# An antibody Fv against a Deinococcus FlgD immunoglobulin-like domain protein

Target sequence: QIDDPVNAPVQDITTSANLSGPGSLRGGQDTTWTFNLTNLGEAVIDLQHGACDVRFEVLNAAGQVVRANPTNTVCTMQLVLTNVAPGETMDVQNVRWNGRGSDGKALPAGEYTIRAYFNGAGVSIVAEDYPVTLEN

Starting Fv: VH: EVQLVESGGGLVQPGGSLRLSCAASGFTFSKDQMNWVRQAPGKGLEWVSYIHLLGTKPYYADSVKGRFTISRDNAKNSLYLQMNSLRAEDTAVYYCARNSLLTKDTPAFDHWGQGTLVTVSS VL: DIQLTQSPSSLSASVGDRVTITCQASQDIISYLNWYQQKPGKAPKLLIYDASKLHTGVPSRFSGSGSGTDFTFTISSLQPEDIATYYCQQGGSKDSVTFGGGTKVEIK

Structure prediction before any mutation:
Amino acid sequence: QIDDPVNAPVQDITTSANLSGPGSLRGGQDTTWTFNLTNLGEAVIDLQHGACDVRFEVLNAAGQVVRANPTNTVCTMQLVLTNVAPGETMDVQNVRWNGRGSDGKALPAGEYTIRAYFNGAGVSIVAEDYPVTLEN
Amino acid sequence: EVQLVESGGGLVQPGGSLRLSCAASGFTFSKDQMNWVRQAPGKGLEWVSYIHLLGTKPYYADSVKGRFTISRDNAKNSLYLQMNSLRAEDTAVYYCARNSLLTKDTPAFDHWGQGTLVTVSS
Amino acid sequence: DIQLTQSPSSLSASVGDRVTITCQASQDIISYLNWYQQKPGKAPKLLIYDASKLHTGVPSRFSGSGSGTDFTFTISSLQPEDIATYYCQQGGSKDSVTFGGGTKVEIK
């Protein structure tokens, strides 16, 4: 795996993350999920984040990475300041995928898993695995 | 109402220095990313420099790198451009511009000042 | 640096005409392209952001489309007050911003 959070800062048990969005996508169609961060702690979480602070990989049913986190993702200078109050959930960033593998070719219809993570501004967290169905 | 007002332009000889200021009002300046953009007479727009809200890790166009320094004073709601070793090709109207808050990913400049003219001439 | 090739450099059209301006980026910038209008002696004004989204207060006759490297700006029915120079601007770089060369729009 190209981007393993094993070298990230110690993960704080006062945060959780999930993706929200469609349960399925049609191959070749850009589909968007939202990366959400929940503050389970007592202090406000202040994030400065941009286009490249949320990354993801896609795994097939056998658990093999079929879409790696790309190394040349389009990144921008735009930063957003997001405050997540205790007990709140806030949308942080979008994940976009069109059903293609790392080589840019269409993947077979079937069941896949999106694994997304955030690493920025002193926060490192992996979202819950998100099951998705790729359709023809 | 968002207002950005540039000042400090003028006539300067090649090799000279000049400091531009941009006074901001009508928004929370300390939470916004700021830019300088210039336009030579009769020419197009050229991005000059960018600074994010904390004032760290500024970025510069290659044409000004090493000669110009962007900075900000959030307590005074002010953006600055220190211009050293000025050249004739630096002659332009200089605008300060604010990044839009409507987009998470794209630096789009939703508010601009009126501009201040810098003329570099013998 | 991401280069933008904006075409045409100038055009003349009649009131009511459809005007189309193109902008081509030297590399994939997804939808990170914006369009500005600049009238003589004035600061630029943001019209379109994120390739296709209309900025607040901008008339609906203005539109944008495209993604990747090829982008189009359209005025559906040219009005006299639309005489201006139009610029595209890329935001798809982590360390620089680039503007297109501009398109001067005039009334016949």

The target is a FlgD immunoglobulin-like domain containing protein from Deinococcus, possibly just one domain of it. The site centres on its V74–L79 loop and the strand that follows, with A51 and the D91–R96 strand nearby. Numbering is sequential along each chain, not a standard antibody scheme.

All structures and binding effects here are model predictions, and experiments might show otherwise. Each round makes one substitution in the running best, initially the starting Fv.

## Heavy-chain CDR-H3

Problem: Heavy-chain D105 hydrogen-bonds to target T76 through its own backbone. What does D105V do?

Solution: The predicted effect is about neutral, so the running best stays. Valine keeps the backbone bond and packs against target A51. Light-chain I30 gains contact with target R96, while heavy-chain K104 loses its bond to target V92. These changes may roughly cancel.

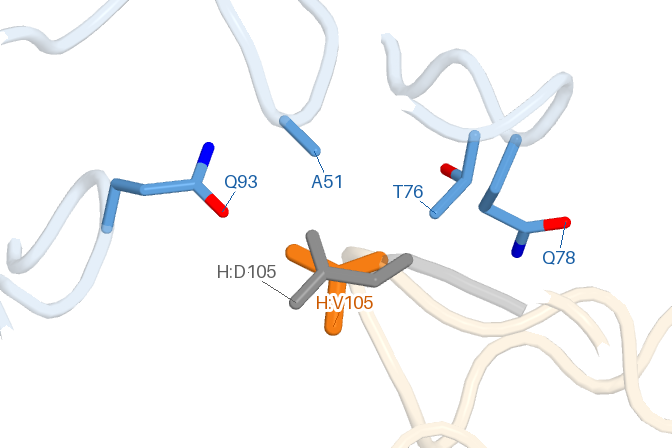
Heavy-chain D105V near target A51, T76, Q78 and Q93, with the old side chain gray, the new one orange and target residues blue. These views use one predicted model apiece and draw its polar contacts as dashes; the description keeps to bonds found in a majority of the models.

Problem: Heavy-chain K104 lies against target V80, hydrogen-bonds to the backbone of D91 and V92, and forms a salt bridge with D91. How does K104T fare?

Solution: It is predicted to destabilize the complex and is dropped. The model cannot place this variant reliably. Threonine probably lacks both the reach and the charge to engage D91.

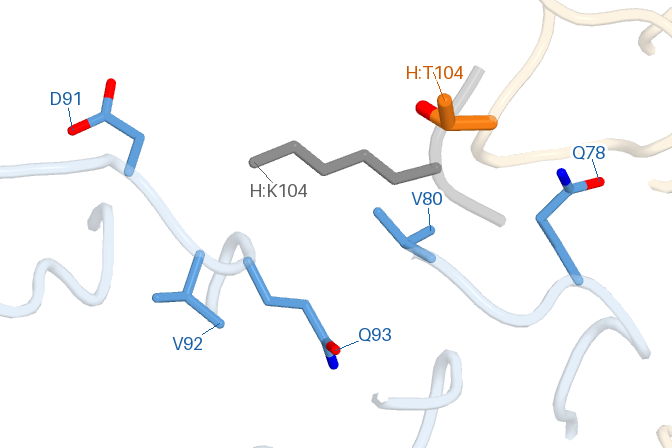
Heavy-chain K104T with target V80, D91 and V92.

## Light-chain CDR-L3

Problem: Light-chain D95 only grazes target M77. What happens with D95Y?

Solution: The predicted effect is strongly negative, and aspartate stays. No dependable binding geometry emerges. Such a faint original contact does not explain the loss, though a bulky ring might crowd M77 or reshape CDR-L3.

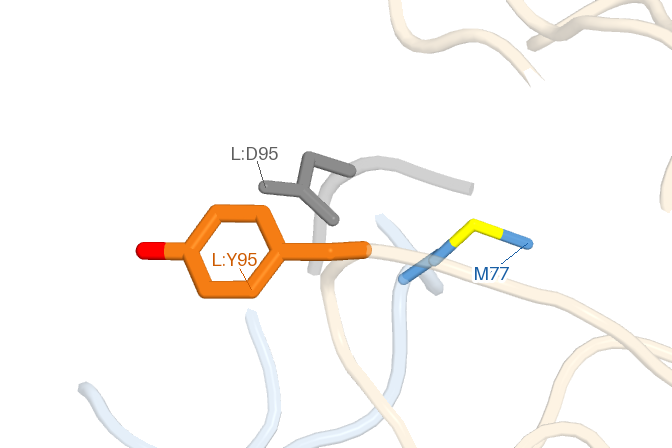
Light-chain D95Y beside target M77.

Problem: Light-chain S93 shares a backbone-to-backbone hydrogen bond with target M77. What follows from S93A?

Solution: The substitution is predicted to destabilize the complex, so it is discarded. Its placement is uncertain. Alanine could make the same backbone bond, which suggests that the serine hydroxyl helps shape the loop.

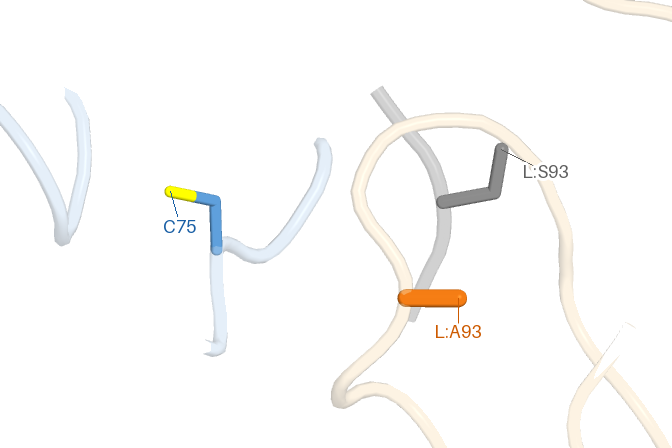
Light-chain S93A near target C75.

## Around the target's C75–L79 stretch

Problem: Heavy-chain Q33, in CDR-H1, rests against target L79 and hydrogen-bonds to its backbone. What is the effect of Q33E?

Solution: The predicted effect is negative, and the running best is unchanged. The new contacts cannot be read with confidence. Glutamate keeps the shape but loses the amide NH2, which may be needed as a donor to the target backbone.

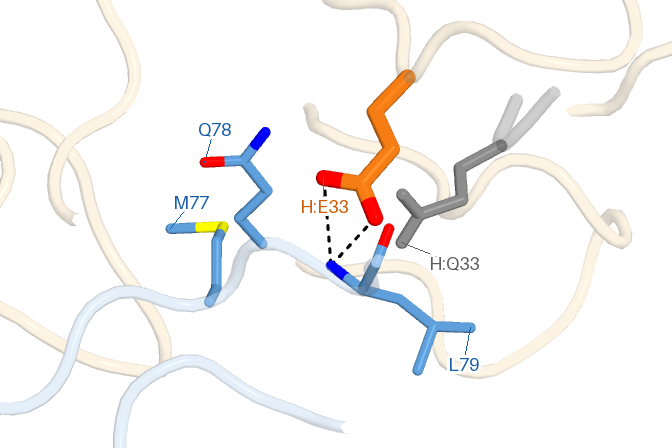
Heavy-chain Q33E with target M77, Q78 and L79.

Problem: Heavy-chain P107, in CDR-H3, lightly brushes target T76 and Q78. How does P107N compare?

Solution: Asparagine is predicted to destabilize the complex and is not kept. The model finds no convincing arrangement for it. Proline restricts the backbone, so its value may lie in holding CDR-H3 in shape.

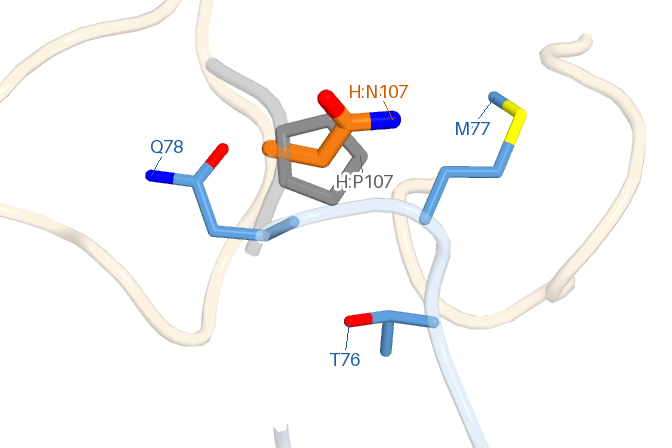
Heavy-chain P107N, laid onto the earlier design's pose, near target T76, M77 and Q78.

Problem: Light-chain K94 packs against target C75, and their backbones share a hydrogen bond. What does K94N bring?

Solution: Here the predicted effect is negative, so lysine remains. How the variant docks is unclear. Shorter, polar asparagine may be unable to replace the packing of lysine's hydrocarbon stem.

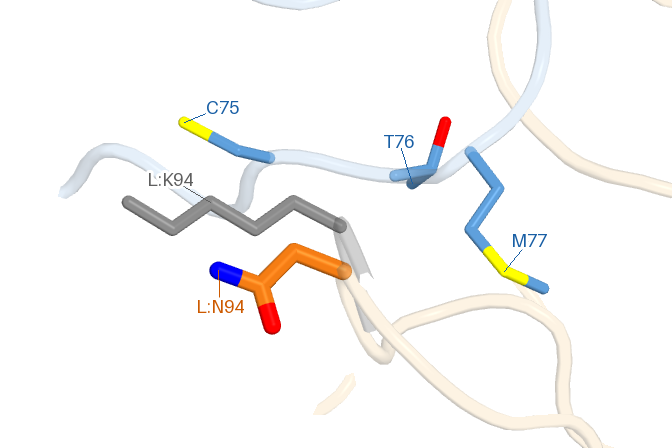
Light-chain K94N with target C75, T76 and M77.

## CDR-H3 between the target's loop and strands

Problem: Heavy-chain D105 still makes its backbone bond to target T76. What about D105N?

Solution: This substitution is predicted to destabilize the complex and is set aside, with no trustworthy pose to inspect. Lost charge alone cannot be the explanation, since uncharged valine is tolerated. Perhaps valine compensates through packing and the amide does not.

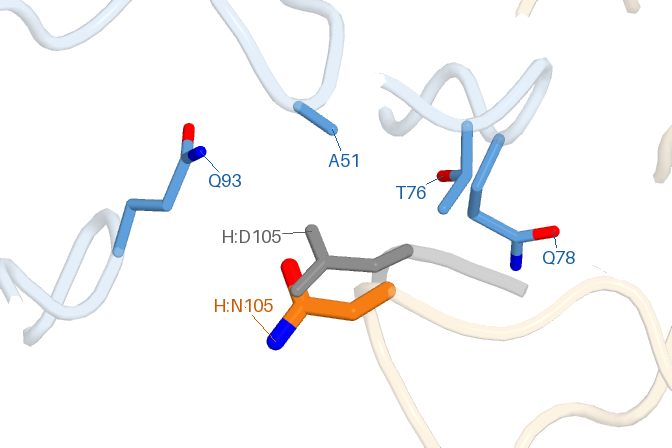
Heavy-chain D105N near target A51, T76, Q78 and Q93.

Problem: Heavy-chain N99 hydrogen-bonds to target Q78. What does N99D change?

Solution: The predicted effect is strongly positive, and this design becomes the running best. D99 keeps the bond and also packs against Q78. A carboxylate may be a better acceptor for the glutamine's amide NH2.

The surrounding interface shifts too. Heavy-chain L101 now touches Q78, and the backbones of heavy-chain K104 and D105 gain bonds to target Q93 and Q78, respectively. The heavy chain loses Q33's packing on target L79, Y50's bond to M77 and S100's bond to Q78. The benefit may therefore come from reseating CDR-H3 as a whole.

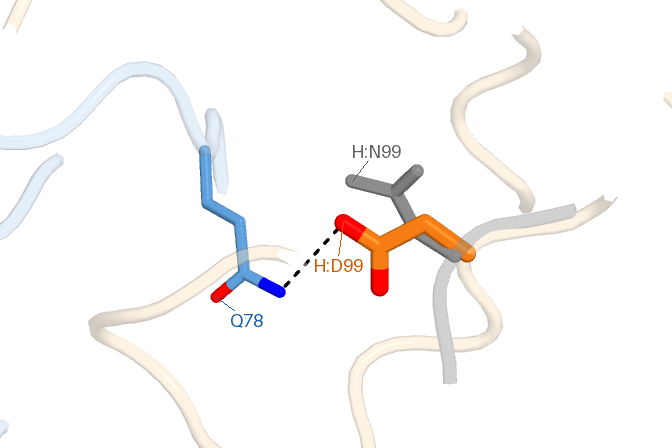
Heavy-chain N99D at target Q78, with the old binder laid onto the new pose.

Problem: With N99D in place, heavy-chain K104 packs on target V80, makes a salt bridge and a hydrogen bond with D91, and bonds to Q93 through its own backbone. How does K104M do?

Solution: It is predicted to destabilize the complex severely and is rejected. The model settles on no reliable pose. Methionine offers length but no charge, so together with K104T this points to the amino group meeting D91 as the important feature.

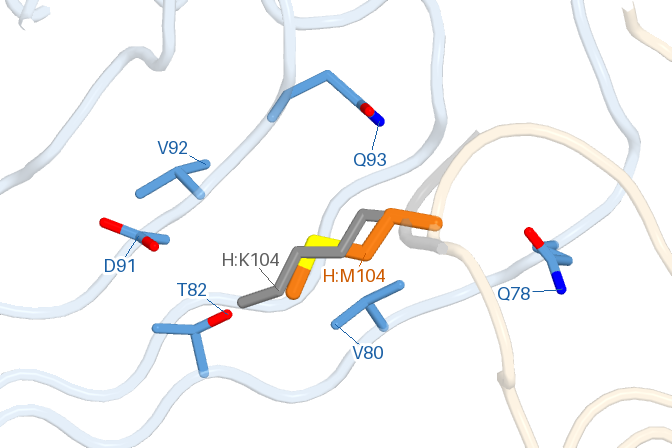
Heavy-chain K104M with target V80, D91, V92 and Q93.

## The CDR-H1 and CDR-L1 flanks

Problem: Heavy-chain Q33 now contacts only the backbone of target L79, through a hydrogen bond. What comes of Q33Y?

Solution: The predicted effect is strongly negative, and the running best stands. The variant's position on the target is unresolved. A rigid ring is probably too large to offer a donor where the amide does.

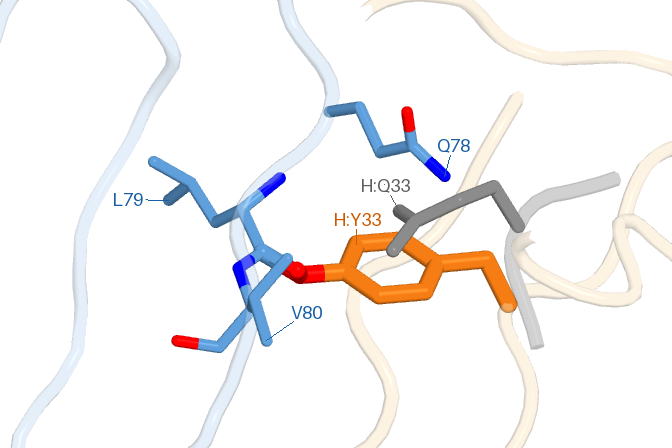
Heavy-chain Q33Y with target Q78, L79 and V80.

Problem: Light-chain Y32 packs against target V74, T76 and R96. What does Y32M do?

Solution: Predicted stability is essentially unchanged, and tyrosine is retained. Methionine touches V74 and R96 but not T76. In the heavy chain, Y50 and T103 gain contacts with target Q78 and P107 with T76, while H52 loses its bond to M77 and D105 its bond to T76. Nonpolar bulk may be enough here, with or without a ring.

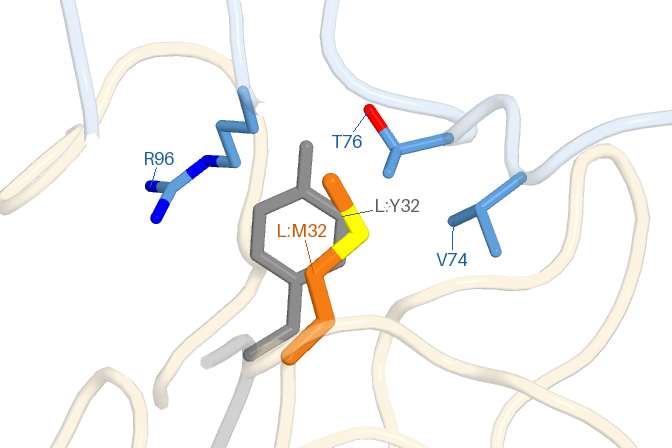
Light-chain Y32M with target V74, T76 and R96.

Problem: Heavy-chain Q33 still hydrogen-bonds to the backbone of target L79. How does Q33N fare?

Solution: It is predicted to stabilize the complex and joins N99D in the running best. N33 keeps the bond, and heavy-chain L101 gains packing on target V80. Unlike glutamate or tyrosine, asparagine preserves the amide, and its shorter reach may let the surfaces fit more closely.

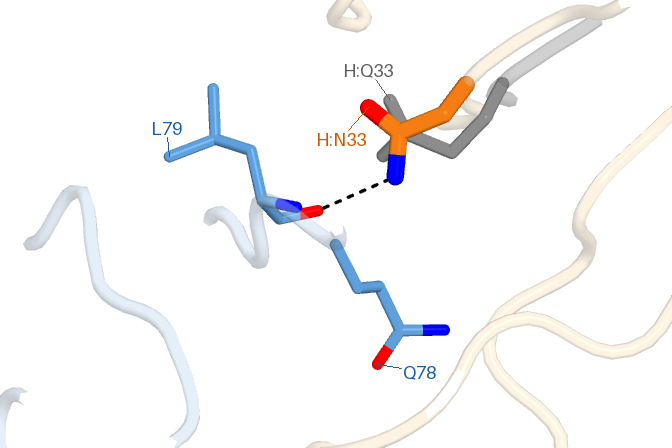
Heavy-chain Q33N with target Q78 and L79.

## CDR-H3 beside the target's Q93–R96 stretch

Problem: Heavy-chain D105 now packs on target A51 and N94, hydrogen-bonds to N94 and forms a salt bridge with R96, while its backbone bonds to T76 and Q78. What results from D105Q?

Solution: The predicted effect is strongly negative, so aspartate stays. Glutamine keeps both backbone bonds, packs on target Q93 and bonds to the backbone of N94, but loses the salt bridge and the packing on A51 and N94. Heavy-chain P107 gains contact with target Q78, whereas light-chain I30 and Y32 lose R96 and light-chain K94 loses C75.

In this setting the carboxylate probably helps hold R96 against the light chain. Valine's tolerance predates N99D and the salt bridge, so it may not carry over.

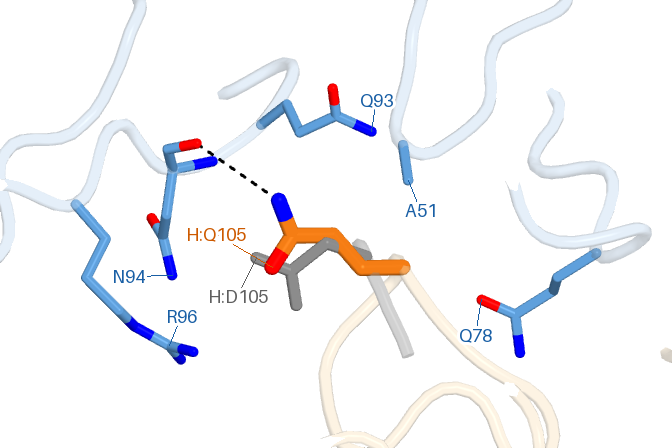
Heavy-chain D105Q with target A51, Q93, N94 and R96.

## What the target wants

The overall best carries heavy-chain N99D and Q33N. It has a confidently modelled interface and is predicted to be far more favorable than the starting Fv.

Its sequence: VH: EVQLVESGGGLVQPGGSLRLSCAASGFTFSKDNMNWVRQAPGKGLEWVSYIHLLGTKPYYADSVKGRFTISRDNAKNSLYLQMNSLRAEDTAVYYCARDSLLTKDTPAFDHWGQGTLVTVSS VL: DIQLTQSPSSLSASVGDRVTITCQASQDIISYLNWYQQKPGKAPKLLIYDASKLHTGVPSRFSGSGSGTDFTFTISSLQPEDIATYYCQQGGSKDSVTFGGGTKVEIK

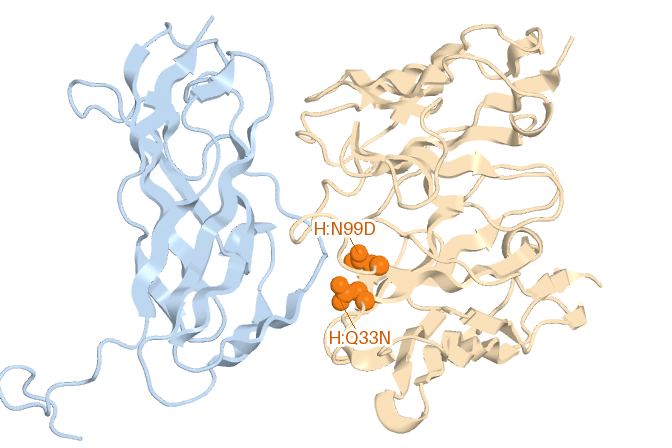
The whole final complex, with the target pale blue, the binder pale orange and side chains that differ from the start as orange spheres.

The predictions favor a binder that follows the target's C75–L79 backbone with hydrogen bonds, from light-chain S93 and K94 and heavy-chain H52 and N33. A short amide does best at heavy-chain 33. Target Q78 is a hub, met by a carboxylate at heavy-chain 99 and by the CDR-H3 backbone.

Nonpolar surfaces cover the target's hydrophobic residues in the model. Heavy-chain W47, Y50 and Y59 and light-chain V97 surround M77, while heavy-chain L53 and L101 cover L79, L81 and V80. Light-chain I30 and Y32 meet V74, with methionine about as good as tyrosine at 32.

Complementary charges are favored along the neighboring strand: lysine at heavy-chain 104 for target D91, and aspartate at heavy-chain 105 for R96, which also pairs with light-chain D50.

The predictions argue against removing the charge at heavy-chain 104, placing an amide at heavy-chain 105, or putting glutamate or tyrosine at heavy-chain 33. They also favor leaving heavy-chain P107 and light-chain S93, K94 and D95 alone, even where their side chains make little contact with the target.